# Minibinder variants against a Frankiaceae glyoxalase/bleomycin resistance protein/dioxygenase

The starting design is a 91-residue minibinder that lays two helices against its target, a glyoxalase/bleomycin resistance protein/dioxygenase from Frankiaceae. All structures and binding effects described here are computed, not measured.

Target sequence: MSSSTSAGTAAAPPSGGVTGLHHIQLAVPAGVEDACRAFWVGLVGLTEVPKPAPMAARGGAWFRGPGFELHVGVTADFTPATKAHPAILVDDIDAFAERLTAAGVPLDWAHDFPGHRHCYVADPVGNRIEFLMPGPAAEAAPDRPPTRQR

Starting design: MKLTQKEKIKYRVYFYEIGGEAGKLYEETGSLEAKRAKKLAFKMGGNANDFLEKVSSEEIKEFISLAKKFFPKDKKAQALIALLEEALKEM

In silico complex, binder last:
């Protein structure tokens, strides 16, 4: 019998498609795990998770957030990544930024991504980190307070 | 003050470690001075270019006082105090 298997359905992608991000790895010099914990756990609010035993002797640390992990990995010739960076979603960037600045951490707001609010922070070794959320309409088109009529 | 990139990384790390320890002390004791030490440490450690940028001599003196109070035997705190005392001479 004829095998007409070429039906024009909106087929799902082939098996083996990309399904998400498991983790981001940042480079750090040796011996900075406590500084990274102060930042990623204490300020950002991630949870440290144990490294698998075969990897534990290498130094570094693993942190877990909602739907992703952030790993800091030791490299011998460390230079801060000042352009390459992760962008990490936050659910309320005003509350997040206030928490960091109240703790003393400087951050740089940026206004060049329509439909988003975002800011940049240096991690404890100088790597660039971005935090963002979808912005309200006011961020994409700044609102001016109306002038009162007399 | 001129620091190499490697020195800047080292002192940034030390500021974050002392800030983290001050934060633990605040959580354990409620000390507002420990909270203040945390804030000053993270301010200096978080500066992208120079940890003294936008930091007043009064803030530096305050941090030195708090670090001596809370971390008198901590070698990283001692290194930060020495660095900052040298910076004050240049201001």
């Amino acid at each position: 019998m004829s095998s007409s298997t070429s039906a024009g359905t909106a087929a799902a992608p082939p098996s083996g498609g990309v399904t998400g991000l498991h983790h981001i790895q940042l480079a750090v010099p040796a011996g900075v795990e406590d500084a990274c914990r102060a930042f990623w756990v204490g300020l950002v609010g991630l949870t440290e998770v144990p490294k698998p035993a075969p990897m534990a002797a290498r130094g570094g640390a693993w942190f877990r957030g909602p739907g992703f992990e952030l790993h800091v990995g030791v490299t011998a010739d460390f230079t801060p990544a000042t352009k390459a960076h992760p962008a990490i979603l936050v659910d309320d960037i005003d509350a997040f930024a206030e928490r960091l600045t109240a703790a003393g951490v400087p951050l740089d707001w940026a206004h060049d991504f329509p439909g988003h609010r975002h800011c940049y922070v240096a991690d404890p070794v100088g790597n660039r980190i971005e935090f963002l959320m979808p912005g309200p309409a006011a961020e994409a088109a700044p609102d001016r307070p109306p002038t009162r009529q007399r | 003050m001129k620091l190499t990139q490697k020195e800047k990384i080292k002192y940034r790390v030390y500021f974050y470690e002392i800030g983290g320890e001050a934060g633990k002390l605040y959580e354990e004791t409620g000390s507002l001075e420990a909270k203040r030490a945390k804030k000053l440490a993270f301010k200096m450690g978080g500066n992208a270019n120079d940890f003294l940028e936008k930091v007043s001599s009064e803030e530096i003196k305050e941090f030195i006082s708090l670090a001596k109070k809370f971390f008198p035997k901590d070698k990283k705190a001692q290194a930060l105090i020495a660095l900052l005392e040298e910076a004050l001479k240049e201001m």

On binder helix 1, Gln5, Ile9 and Arg12 meet target loops around Pro80 and Val125, while Val13, Tyr16 and Glu17 gather around target Ala35. On helix 2, Lys39, Phe42 and Lys43 cover the region around target Gly104. Each mutant is made from, and compared with, the baseline: the best design so far.

## 1. Arg12→Leu

Predicted affinity falls sharply with Arg12→Leu, and the starting design remains the baseline. Arginine lies against target Pro124, Val125 and Gly126, whereas leucine only grazes Pro124. The shorter, branched side chain seems unable to follow this loop.

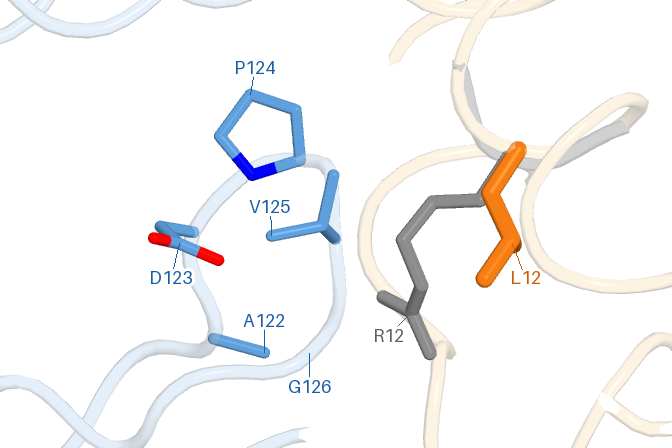
Arg12→Leu beside target Ala122 through Gly126, with the old side chain gray, the new one orange and target residues blue. Only one of the repeated predictions is pictured each time, with dashes for its possible hydrogen bonds; the text follows the consensus of the predictions, so the two can differ.

## 2. Tyr16→Val

Tyr16→Val scores below the baseline and is dropped. Valine keeps contact with target Ala35 and Pro124 but loses Phe39, suggesting that this hydrophobic patch needs the reach of the aromatic ring.

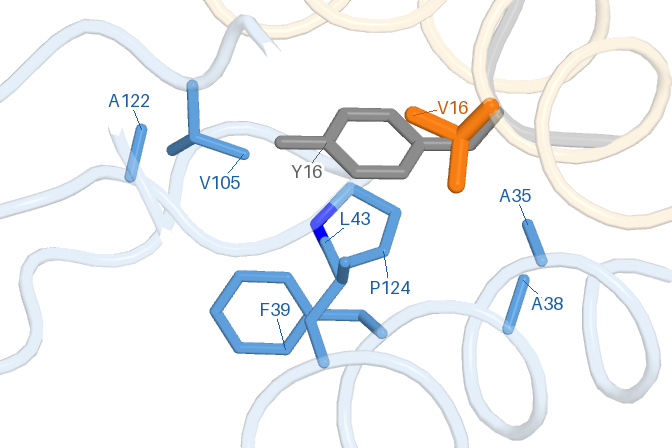
Tyr16→Val among target residues including Ala35, Phe39, Leu43 and Pro124.

## 3. Lys38→Ala

Computed binding goes up with Lys38→Ala, which becomes the baseline. Both residues make only glancing contact with target Ala103 from helix 2, so the contacts do not explain the gain. Alanine's strong preference for helices may contribute.

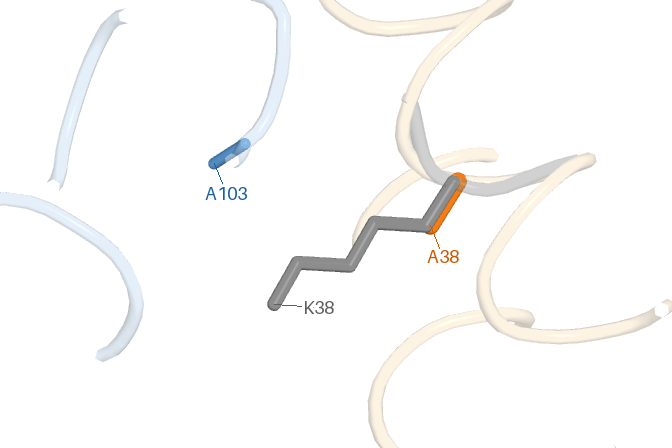
Lys38→Ala near target Ala103.

## 4. Ala48→Ile

The Ala48→Ile mutant is a better predicted binder, and the baseline now carries Lys38→Ala + Ala48→Ile. Neither residue at this binder loop position touches the target consistently, but contacts shift elsewhere. Binder Asn47 gains target Pro106, binder Lys39 trades target Gly104 for Ala102, and binder Lys43 loses its backbone hydrogen bond to Gly104. The larger hydrophobic side chain may act indirectly, adjusting how helix 2 and the adjoining loop sit.

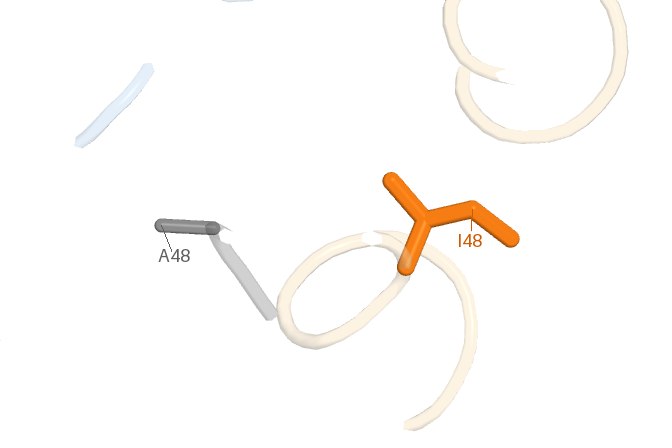
Ala48→Ile, with the old binder overlaid on the new pose and no target residue near enough to draw.

## 5. Val13→Gly

Val13→Gly leaves predicted affinity about the same and is not kept. Valine rests on target Val32 and Ala35, while glycine merely brushes Ala35 and Pro124. The contacts do not show why losing this packing costs so little.

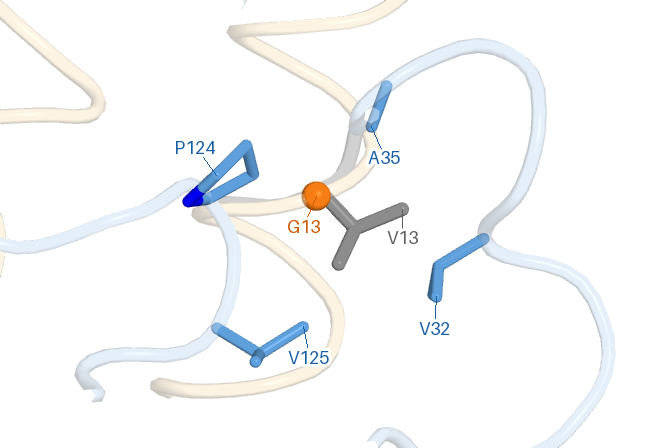
Val13→Gly facing target Val32, Ala35, Pro124 and Val125.

## 6. Gln5→Val

The predicted effect of Gln5→Val is neutral, so glutamine stays. In the current baseline it only skims target Thr79 and Pro80, and valine makes no lasting contact. There appears to be little to lose at this edge of the interface.

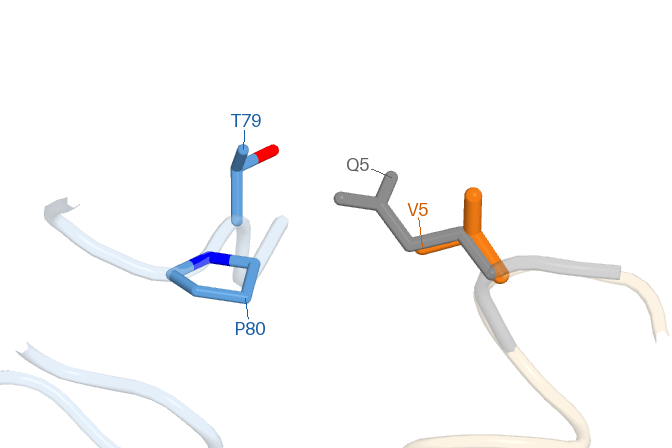
Gln5→Val near target Thr79 and Pro80.

## 7. Ala38→Gly

Ala38→Gly scores level with the baseline, which keeps alanine. The faint contact with target Ala103 persists, and binder Lys43 regains its backbone hydrogen bond to target Gly104. Since glycine is a poor helix former, the earlier gain here may owe more to removing lysine's bulk or charge than to stabilizing the helix.

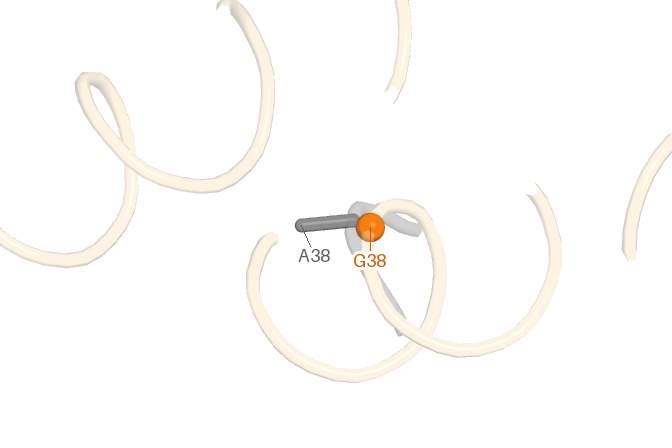
Ala38→Gly, with no target residue close enough to show.

## 8. Tyr16→Asn

Tyr16→Asn gives a poorer predicted binder and is set aside. The baseline tyrosine spans target Ala35, Phe39, Leu43 and Pro124, of which asparagine retains only Pro124. Binder Ile9 also loses target Val125. Binder Arg12 picks up target Gly126 and the Lys43 backbone hydrogen bond returns, without making up the difference. Like valine, asparagine is probably too small for the patch, and it is polar as well.

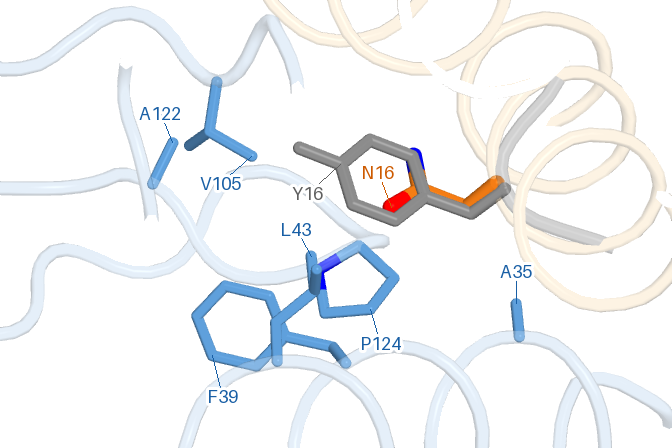
Tyr16→Asn among target residues including Ala35, Phe39, Leu43 and Pro124.

## 9. Glu17→Ile

Computed binding holds steady with Glu17→Ile, and the baseline is unchanged. Isoleucine lies against target Asp34 and Ala35 just as glutamate does. Removing a negative charge beside Asp34 might be expected to help, but any repulsion there seems unimportant.

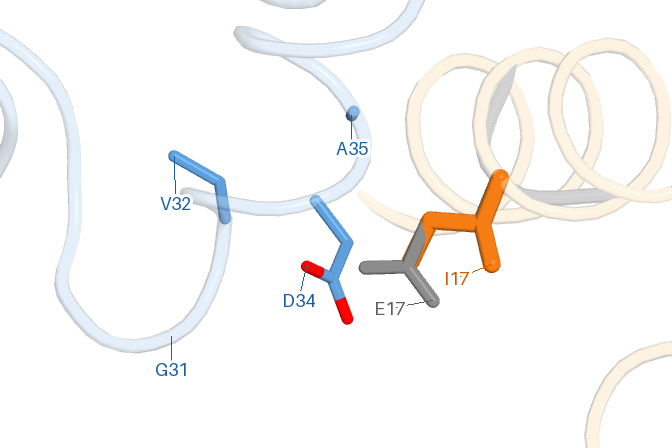
Glu17→Ile beside target Gly31, Val32, Asp34 and Ala35.

## 10. Arg12→Glu

The predicted effect of Arg12→Glu is strongly negative, so arginine stays. The binder adopts a different pose, with glutamate against target Ala38 instead of Pro124 and Val125. Charge reversal may contribute, but neutral leucine also fares badly, which points to lost contact with this target loop as the shared cause.

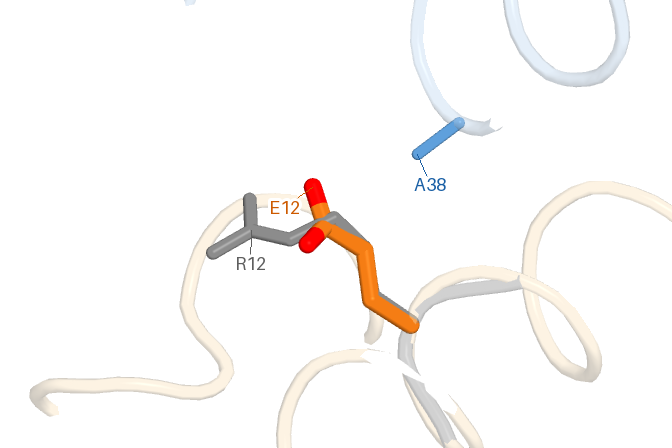
Arg12→Glu near target Ala38, with the old binder overlaid on the new pose.

## 11. Gly46→Ala

Gly46→Ala scores about the same as the baseline and is not carried forward. At this helix 2 position, glycine lightly touches target Pro106, whereas alanine settles against Val105. Binder Phe42 gains target Ala38, but binder Asn47 loses Pro106, so the changes may cancel out.

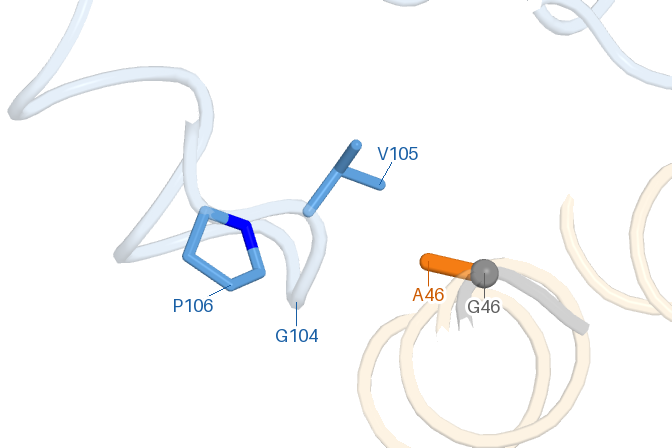
Gly46→Ala beside target Gly104, Val105 and Pro106.

## 12. Lys43→Arg

Predicted affinity hardly moves with Lys43→Arg, and lysine is retained. Both long, positive residues rest against target Gly104 and appear interchangeable. Binder Lys39 also regains contact with Gly104, to no evident benefit.

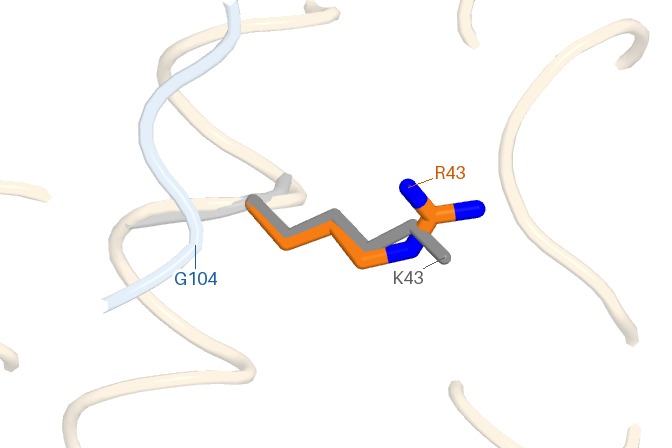
Lys43→Arg next to target Gly104.

## 13. Glu17→Lys

The Glu17→Lys mutant is a comparable predicted binder and does not displace the baseline. Lysine keeps contact with target Asp34 but loses Ala35. Its charge now complements the aspartate, yet no salt bridge appears.

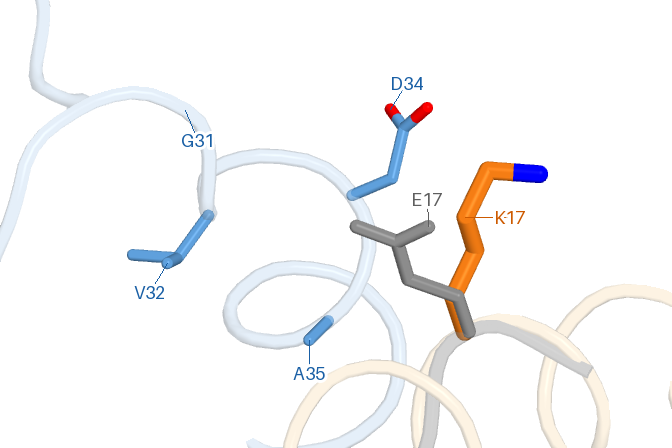
Glu17→Lys facing target Gly31, Val32, Asp34 and Ala35.

## 14. Gly20→Tyr

Computed binding goes down steeply with Gly20→Tyr, so glycine remains. Glycine sits on helix 1 at the very edge of contact with target Ala38. Tyrosine presses against that residue, and binder Lys43 recovers its backbone hydrogen bond to target Gly104. These added contacts do not account for the drop; one possibility is that the ring crowds a narrow gap between binder and target helices.

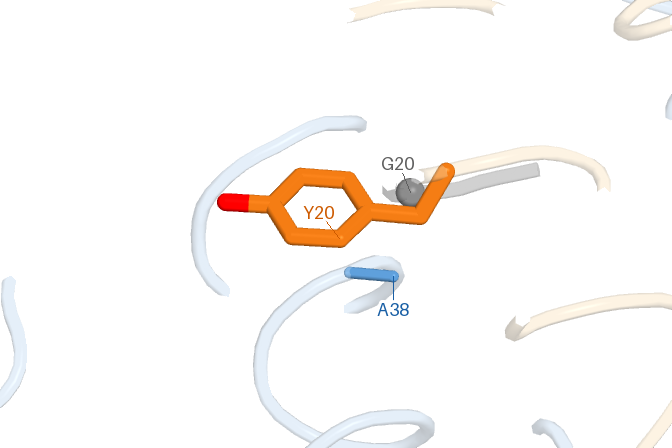
Gly20→Tyr opposite target Ala38.

## 15. Glu17→Arg

Glu17→Arg scores on a par with the baseline and is not adopted. Arginine forms a salt bridge with target Asp34 but gives up Ala35. Target Gly104 also regains its contact with binder Lys39 and its hydrogen bond with binder Lys43. The salt bridge may add little because water competes well for charges at the rim of an interface.

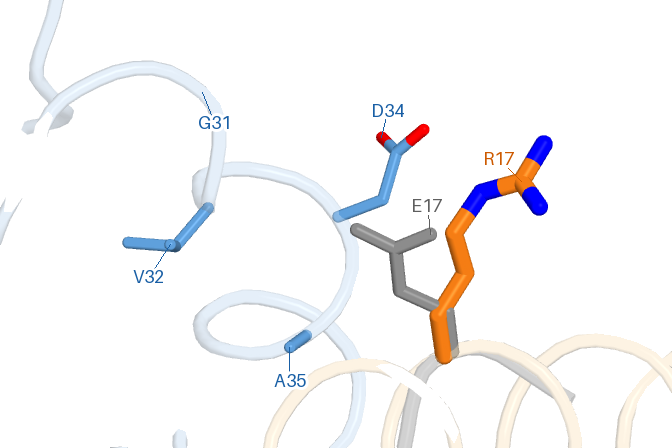
Glu17→Arg alongside target Gly31, Val32, Asp34 and Ala35.

## The best design

The best design carries Lys38→Ala + Ala48→Ile. It is a far better predicted binder than the starting design, and its interface is modelled with confidence.

Final sequence: MKLTQKEKIKYRVYFYEIGGEAGKLYEETGSLEAKRAAKLAFKMGGNINDFLEKVSSEEIKEFISLAKKFFPKDKKAQALIALLEEALKEM

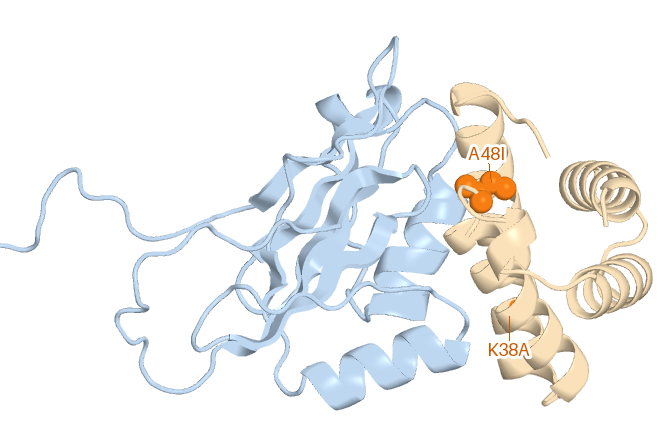
The final complex, with the target pale blue, the binder pale orange and the side chains from Lys38→Ala + Ala48→Ile as orange spheres.

## What this target wants from a binder

The predictions favor two anchors on binder helix 1: a long arginine at position 12 along target Pro124 and Val125, and a large aromatic tyrosine at 16 against target Ala35, Phe39, Leu43 and Pro124. Binder Ile9 adds hydrophobic contact with target Phe78, Pro80 and Val125, as binder Phe42 does with target Leu43 and Val105, though neither is varied here.

Away from the main contacts, the predictions prefer a small residue at binder position 38 and isoleucine over alanine at 48. Positions 5, 13, 17, 43 and 46 tolerate the substitutions tried. Neither a salt bridge to target Asp34 nor a restored hydrogen bond to target Gly104 comes with higher predicted affinity. The changes to avoid are shortening binder Arg12 or reversing its charge, shrinking Tyr16, and putting a bulky ring in place of Gly20.